Q: The target is a bacterial R3H domain-containing protein: MEEKVTKTAEEILVKILTLLGLEFKIESVPKEDCGKEWIEFQITTPEPGFIIGYHGQTLRDLEFLVNLAVFRKIGQWARIVLNVGEYQERRENFLKTLALKTAEKAKFLKEPIALSPMPGKERRIVHLALQEDSAVKTESAGEGEKRKVVIYPNNSSLPTN

The starting antibody Fv, numbered sequentially along each chain, is: VH: QVQLVQSGAEVKKPGASVKVSCKASGYTFTDDQINWMRQAPGQGLEWMGWINPKLRTATYADKFQGRVTFTLDTSISTAYMELSRLRSDDTAVYYCARLDLQRVYMAYWGQGTLVTVSS VL: DVVMTQSPLSLPVTLGQPASISCRSSQSSDQEWWSLLLHWYLQKPGQSPQLLIYLLSNRYSGVPDRFSGSGSGTDFTLKISRVEAEDVGVYYCMQLFENSFTFGQGTKLEIK

Co-folded model of the target and the binder:
Amino acid sequence: MEEKVTKTAEEILVKILTLLGLEFKIESVPKEDCGKEWIEFQITTPEPGFIIGYHGQTLRDLEFLVNLAVFRKIGQWARIVLNVGEYQERRENFLKTLALKTAEKAKFLKEPIALSPMPGKERRIVHLALQEDSAVKTESAGEGEKRKVVIYPNNSSLPTN
Amino acid sequence: QVQLVQSGAEVKKPGASVKVSCKASGYTFTDDQINWMRQAPGQGLEWMGWINPKLRTATYADKFQGRVTFTLDTSISTAYMELSRLRSDDTAVYYCARLDLQRVYMAYWGQGTLVTVSS
Amino acid sequence: DVVMTQSPLSLPVTLGQPASISCRSSQSSDQEWWSLLLHWYLQKPGQSPQLLIYLLSNRYSGVPDRFSGSGSGTDFTLKISRVEAEDVGVYYCMQLFENSFTFGQGTKLEIK
Repeated sequence: MEEKVTKTAEEILVKILTLLGLEFKIESVPKEDCGKEWIEFQITTPEPGFIIGYHGQTLRDLEFLVNLAVFRKIGQWARIVLNVGEYQERRENFLKTLALKTAEKAKFLKEPIALSPMPGKERRIVHLALQEDSAVKTESAGEGEKRKVVIYPNNSSLPTN
Repeated sequence: QVQLVQSGAEVKKPGASVKVSCKASGYTFTDDQINWMRQAPGQGLEWMGWINPKLRTATYADKFQGRVTFTLDTSISTAYMELSRLRSDDTAVYYCARLDLQRVYMAYWGQGTLVTVSS
Repeated sequence: DVVMTQSPLSLPVTLGQPASISCRSSQSSDQEWWSLLLHWYLQKPGQSPQLLIYLLSNRYSGVPDRFSGSGSGTDFTLKISRVEAEDVGVYYCMQLFENSFTFGQGTKLEIK
């Protein structure tokens, strides 16, 4: 099952990247965390920005298309994650740093601070980065593409628990 | 045109088993999944699982694991759902539906099969 | 397990007025695209469910344009711009996640 899924996903991904006229290398890496398993494809290319797109939007769309095409071919959903260079790791580290810095600013100003809108995966990274900080609370606010994280200092002008 | 025709209503006693059939026509039977749902009287829809003809495997919802079995007879384009060790709370209308693998939706449903479990 | 929560569960509406049904998924995935695998069904009295909206916002063939779907993340909405008598029935959201489908509890739409 996993070998068939990996081979199918690889074939689909190779076909898409070839049709886009890109030079690339692909490695599949089995991953596991908290009992959940997935297959991560590491994509190396001289033109990573073309695959990543604005705030990673193109990479997310490519990821959806690969997962959907695998489902269409096999009839079961697998968890297939795409990564270009170290983009996902760098983005996560940036968001963690942004969360920590913004939390310190909110505490200093004693006012809530909203981060720029971001996708749900990224909002989760911010929430998790601050979950151990008892001096702040975080909430997602807004709808659709405007949904964002708001960081509340516990001594803000608004009540906290 | 796609059509799913289910077997007729059944009355069963607790502890028995029931096997509901779903005969498909109007498409290539092995191209798409058959999903099974049920609906107790006055209640909502509940997904029971699917059978995948390409993998020749079934996926069952956790609640039904161990009591339900899905099978196929591709020679007559028919899917079967067998539910064992019936209880009174298994009384429901059982539906089959075709999951279009290209479009990822279920647009074609059988007419439903009422299974009544009573002592 | 995923839980789909609909609101309201009962929706009396005056003919010609708008209606809105909310659906929230308990699933919060790091792969955002799962939110696209959300569908809406209508079950009219005595009938099998019929597909209204698939993949978040696409109307199925023959569904009037007064129906629209939207949403992102875990929050989804079905809107009816002008309710008609034929819209009576129970509305379900349904999400596909990790090889299982989950239906919401249903929203019963009635004409008052």

A: Every structure and binding outcome here is a prediction, with no measurement behind it.

Q: Heavy-chain L55, in CDR-H2, rests against target I74. Which is predicted to bind more tightly, the L55E variant or the starting design?

A: The variant, which becomes the baseline. The glutamate forms a salt bridge with target K4, and light-chain N99 gains a hydrogen bond to target Q76. Pairing with a nearby positive charge may be worth more here than the hydrophobic contact.

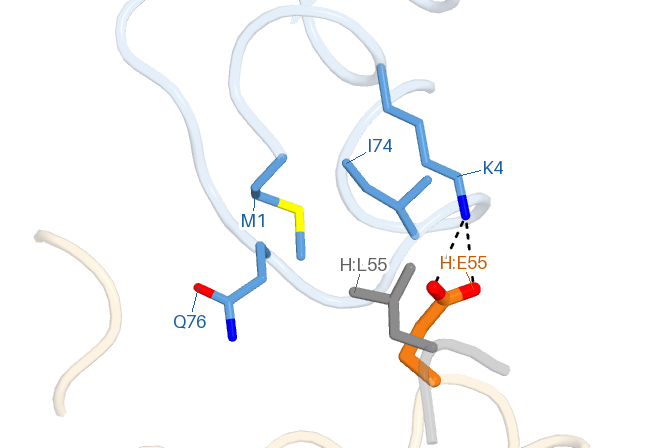
Heavy-chain L55E near target K4, I74 and Q76, with the old side chain gray, the new one orange and target residues blue. The close-ups each come from a single predicted structure, whose polar contacts are dashed; some don't hold up in repeat predictions, and the text doesn't count them.

Q: In CDR-L1, light-chain S29 grazes target R124, while light-chain D30 forms a salt bridge with it and contacts target K121. What would you expect S29T with D30L to do to binding?

A: Probably nothing, so the baseline stays. The threonine has no steady partner, and the leucine only brushes target R79. That salt bridge appears dispensable.

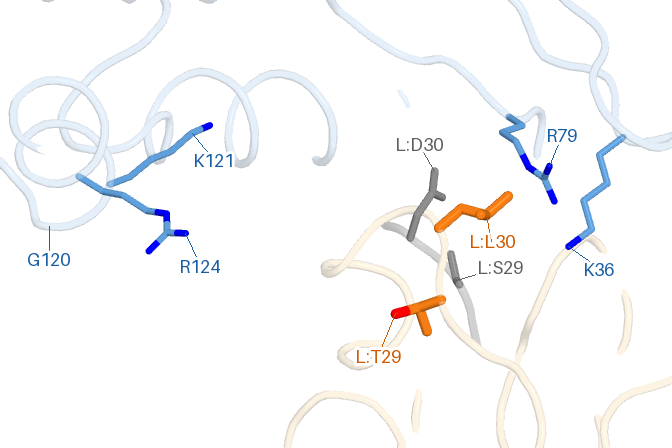
Light-chain S29T and D30L near target R79, K121 and R124.

Q: Heavy-chain R103, in CDR-H3, makes no consistent target contact. Would R103L be preferred over the baseline?

A: No, the baseline is predicted to bind better. Leucine finds no partner either, but contacts disappear elsewhere: hydrogen bonds from heavy-chain N52 and Q102 to target I74 and R72, and heavy-chain L101's packing against target G75. The arginine may help indirectly by keeping the loops positioned.

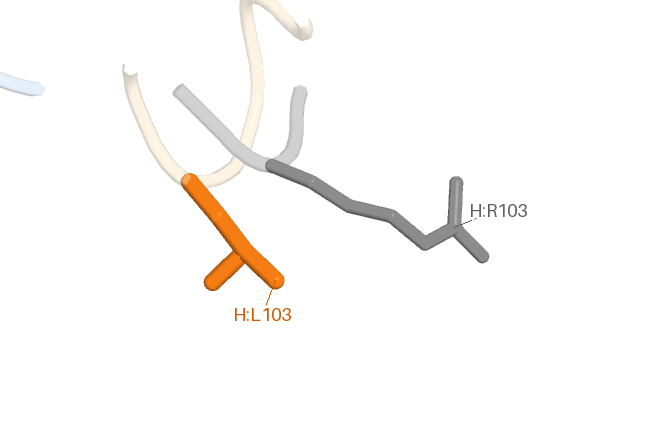
Heavy-chain R103L, with no target residue close enough to draw.

Q: Heavy-chain L101 lies against target F71 and G75, and light-chain W33 against target F64, N67 and W77. Does combining L101D and W33I reduce predicted affinity?

A: Yes, sharply, and the variant is dropped. It has no reliable bound position from which to read contacts. A charge beside a phenylalanine and the loss of a broad aromatic surface could both be costly, but their effects cannot be separated.

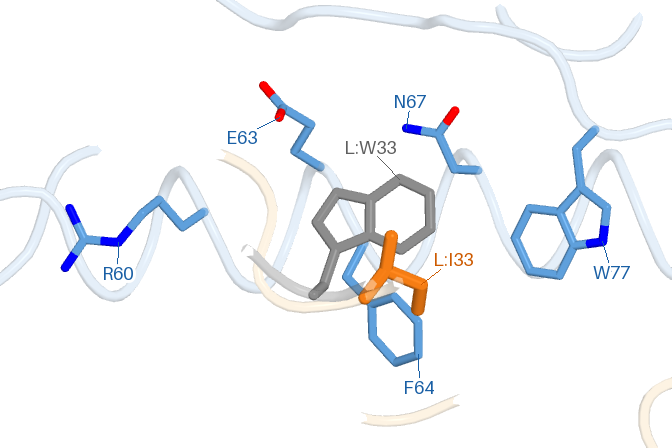
Light-chain W33I laid onto the earlier design's pose, near target F64, N67 and W77.

Q: Heavy-chain T57 grazes target M1, light-chain D30 contacts target K121 and R124, and light-chain L37 leans on target W77. True or false: T57K, D30E and L37G together would boost affinity.

A: False; predicted affinity falls steeply, and the baseline stays. The binding arrangement becomes too uncertain to assign contacts. Glycine is a plausible culprit, since it removes a hydrophobic side chain and loosens the backbone, but the other changes may contribute.

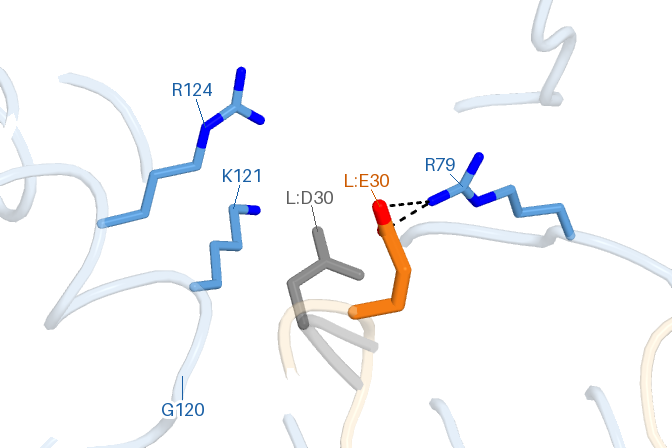
Light-chain D30E near target R79, K121 and R124.

Q: Light-chain W33 and L37 both touch target W77, and the former also meets target F64 and N67. I only have budget for variants that improve binding. Does W33Y with L37K qualify?

A: It doesn't; predicted binding drops a long way, and the complex cannot be placed with confidence. A smaller ring and an added charge probably suit this hydrophobic patch poorly. Neither change is kept.

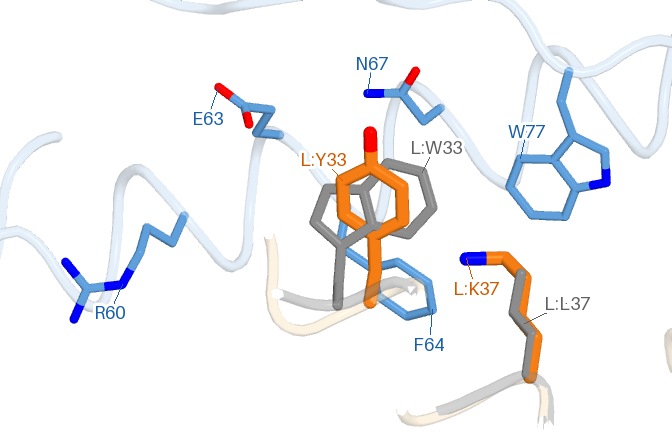
Light-chain W33Y and L37K laid onto the earlier design's pose, near target F64, N67 and W77.

Q: Light-chain S29 only just reaches target R124. Compare S29M with the baseline: which binds more tightly?

A: Neither; they look equivalent in the predictions, so serine stays. Methionine makes the same glancing contact, suggesting that its extra length finds little to grip.

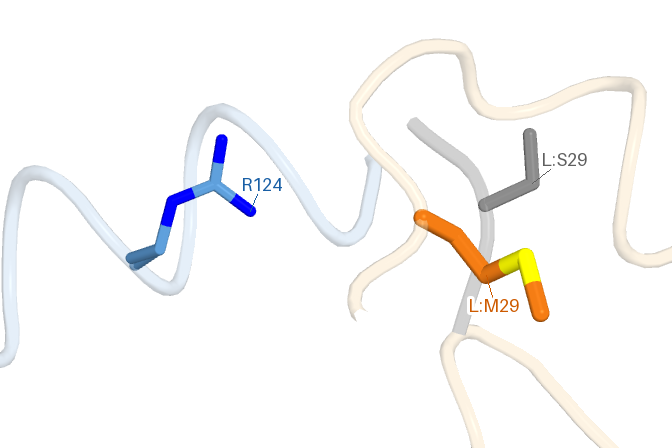
Light-chain S29M near target R124.

Q: Heavy-chain E55 pairs with target K4, the backbone of heavy-chain Q102 hydrogen-bonds to target R72, and light-chain S29 skims target R124. What would you expect from E55D, Q102S and S29D together?

A: Probably no difference in binding, and the baseline holds. The shorter heavy-chain D55 loses the salt bridge, heavy-chain S102 scarcely reaches target R72, and heavy-chain L101 leaves target G75. However, light-chain D29 forms salt bridges with target K36 and R79, and light-chain Q31 gains packing against target V81. The gains and losses may cancel.

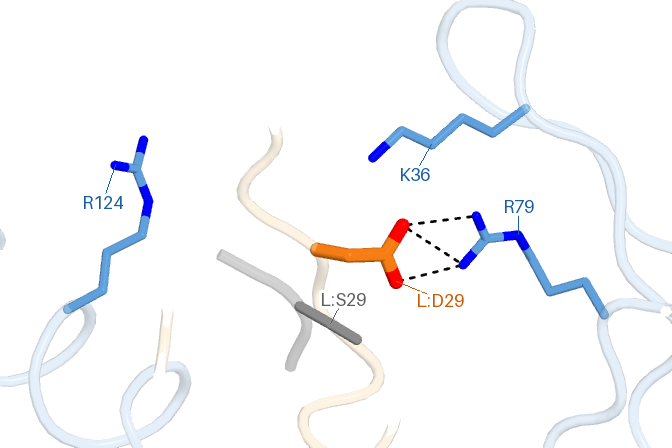
Light-chain S29D near target K36, R79 and R124.

Q: Heavy-chain N52 hydrogen-bonds to the backbone of target I74. Light-chain S29 grazes target R124, and light-chain Q31 hydrogen-bonds to target E63 and the backbone of target I80. Would a variant with N52W, S29Y and Q31R be preferred?

A: Yes, it is predicted to bind better and becomes the baseline. The tryptophan covers target I74 and G75, the tyrosine has no steady contact, and the arginine forms a salt bridge with target E63 while resting on target V81.

Heavy-chain L99 also gains contact with target F71, light-chain E32 trades a hydrogen bond to the backbone of target G120 for a salt bridge with target R60, and light-chain W34 leaves target W77. Better charge pairing is a plausible explanation, though this variant isolates no single change.

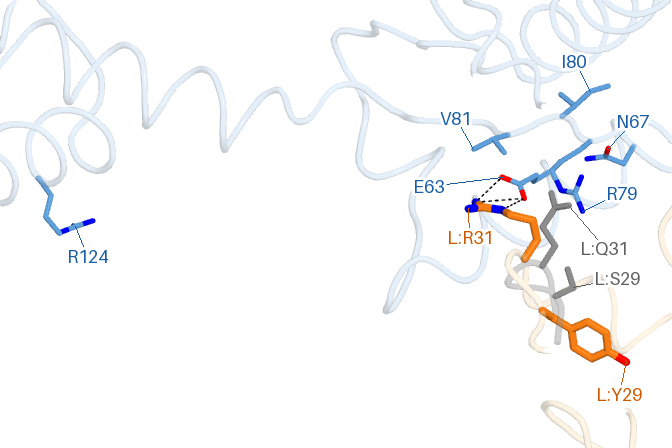
Light-chain Q31R and S29Y near target E63, I80, V81 and R124.

Q: Light-chain R31 now contacts target E63 and V81. Light-chain W33 hydrogen-bonds to that same glutamate and lies against it and target F64, N67 and W77. Does R31Y with W33A reduce predicted affinity?

A: Yes, greatly, so neither is kept. The tyrosine touches target E63 and R79 without a salt bridge, and the alanine reaches only target F64. Light-chain E32 also loses its bridge to target R60. Losing charge pairs and aromatic packing together probably explains the size of the drop.

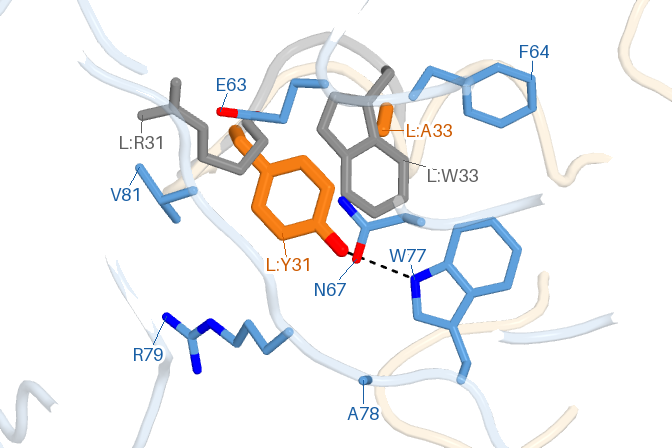
Light-chain R31Y and W33A near target E63, F64, W77 and R79, with the old binder laid onto the new pose.

Q: Heavy-chain V104 touches target F71, while light-chain D30 and R31 form salt bridges with target R79 and E63, respectively. True or false: V104T, D30T and R31I together would boost affinity.

A: False; computed affinity is far lower, and the baseline stays. Heavy-chain T104 does contact target L68, F71 and W77 and hydrogen-bond to target R72. But light-chain T30 merely brushes target K121, light-chain I31 rests on target R79, and heavy-chain T59 loses its hydrogen bond to target Q76. The added packing apparently cannot make up for the lost polar pairings.

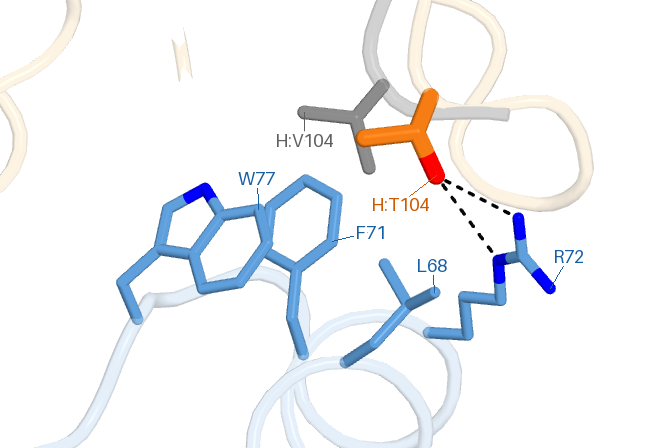
Heavy-chain V104T near target L68, F71, R72 and W77, with the old binder laid onto the new pose.

Q: Heavy-chain Q33, in CDR-H1, hydrogen-bonds to the backbone of target G75. Light-chain L96, in CDR-L3, touches target W77. If only tighter binders are worth paying for, does Q33H with L96F qualify?

A: It qualifies; predicted binding goes up, making this the baseline. Histidine keeps the hydrogen bond and adds packing against target G75, while phenylalanine reaches both target F71 and W77. Those rings also gain contacts from heavy-chain W50 and light-chain W34, respectively, although heavy-chain Q102 loses its hydrogen bond to target R72. Fuller packing probably helps, and either change could be responsible.

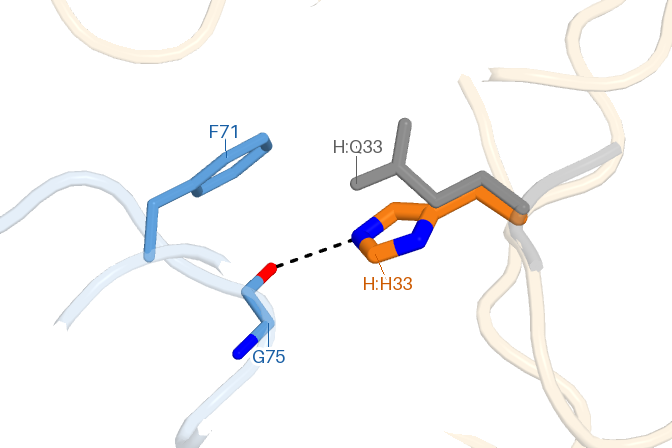
Heavy-chain Q33H near target F71 and G75, with the old binder laid onto the new pose.

Q: Light-chain W33 sits against target E63, F64, N67 and W77. Which is expected to bind more tightly, a variant with W33I alone or the baseline?

A: The baseline, so tryptophan stays. Isoleucine still reaches target F64, N67 and W77 but loses target E63. Because this change stands alone, it suggests that the broad, flat ring supplies something a smaller hydrophobic side chain cannot.

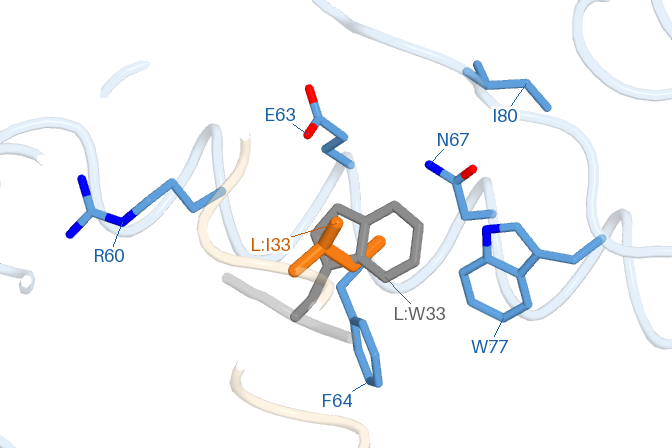
Light-chain W33I near target E63, F64, N67 and W77.

Q: Light-chain W33 has those same contacts, and light-chain R31 engages target E63 and V81. What would you expect R31Y with W33Y to do to binding?

A: Probably weaken it, so the baseline holds. Light-chain Y31 has no stable contact, and light-chain Y33 keeps target E63 and F64 but misses target N67 and W77. The lost salt bridge and the smaller ring may both matter.

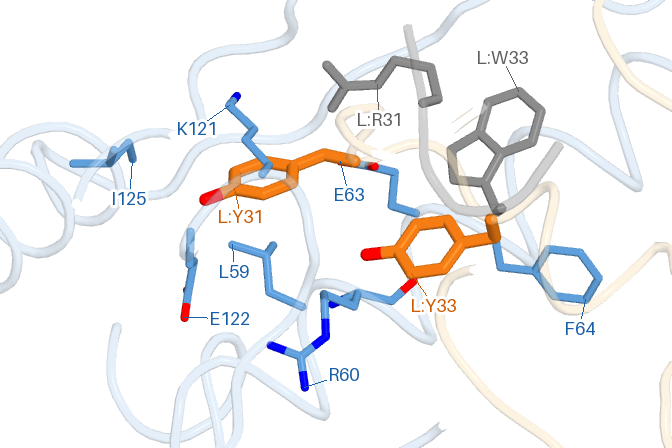
Light-chain R31Y and W33Y near target R60, E63 and F64.

Q: Heavy-chain W52 covers target I74 and G75. Would the reversion W52N be preferred over the baseline?

A: No; neither is predicted to bind better, and tryptophan is retained. Asparagine only brushes those residues, so the extra packing seems to add little. That points toward light-chain Q31R as the source of the gain when they arrived together, though only by inference.

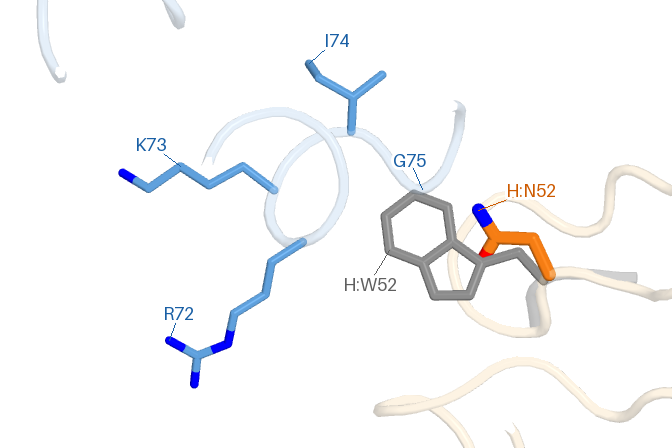
Heavy-chain W52N near target I74 and G75.

Q: Which design is best overall?

A: The one carrying heavy-chain Q33H, N52W and L55E with light-chain S29Y, Q31R and L96F. It is predicted to bind far better than the start, with a confidently modelled interface.

Its sequence is: VH: QVQLVQSGAEVKKPGASVKVSCKASGYTFTDDHINWMRQAPGQGLEWMGWIWPKERTATYADKFQGRVTFTLDTSISTAYMELSRLRSDDTAVYYCARLDLQRVYMAYWGQGTLVTVSS VL: DVVMTQSPLSLPVTLGQPASISCRSSQSYDREWWSLLLHWYLQKPGQSPQLLIYLLSNRYSGVPDRFSGSGSGTDFTLKISRVEAEDVGVYYCMQFFENSFTFGQGTKLEIK

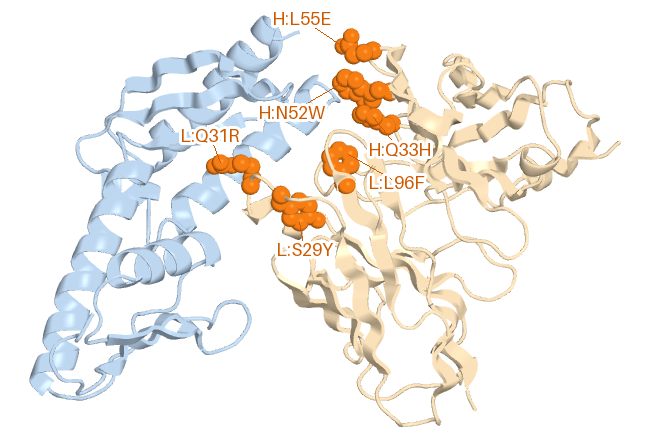
The whole final complex, with the target pale blue, the binder pale orange and side chains that differ from the start as orange spheres.

Q: What does this target want from a binder?

A: The predictions favor broad hydrophobic cover over target F64, F71 and W77. Tryptophan at light-chain 33 has the clearest support, alongside light-chain L37 and F96 and heavy-chain W50, L99, L101 and V104. Beside that patch, they favor complementary charges, with light-chain R31 facing target E63 and light-chain E32 facing target R60, plus a side chain at heavy-chain 33 that hydrogen-bonds to the backbone of target G75.

Glutamate is favored over leucine at heavy-chain 55, although its salt bridge is absent from the final model. Light-chain 29 and heavy-chain 52 look tolerant. The predictions argue against shrinking light-chain W33 or swapping heavy-chain R103 for leucine, even though that arginine has no steady target contact. Less certainly, because these changes come in combinations, they disfavor removing the charge at light-chain 31, stripping away light-chain L37's side chain, or putting charges into the hydrophobic patch.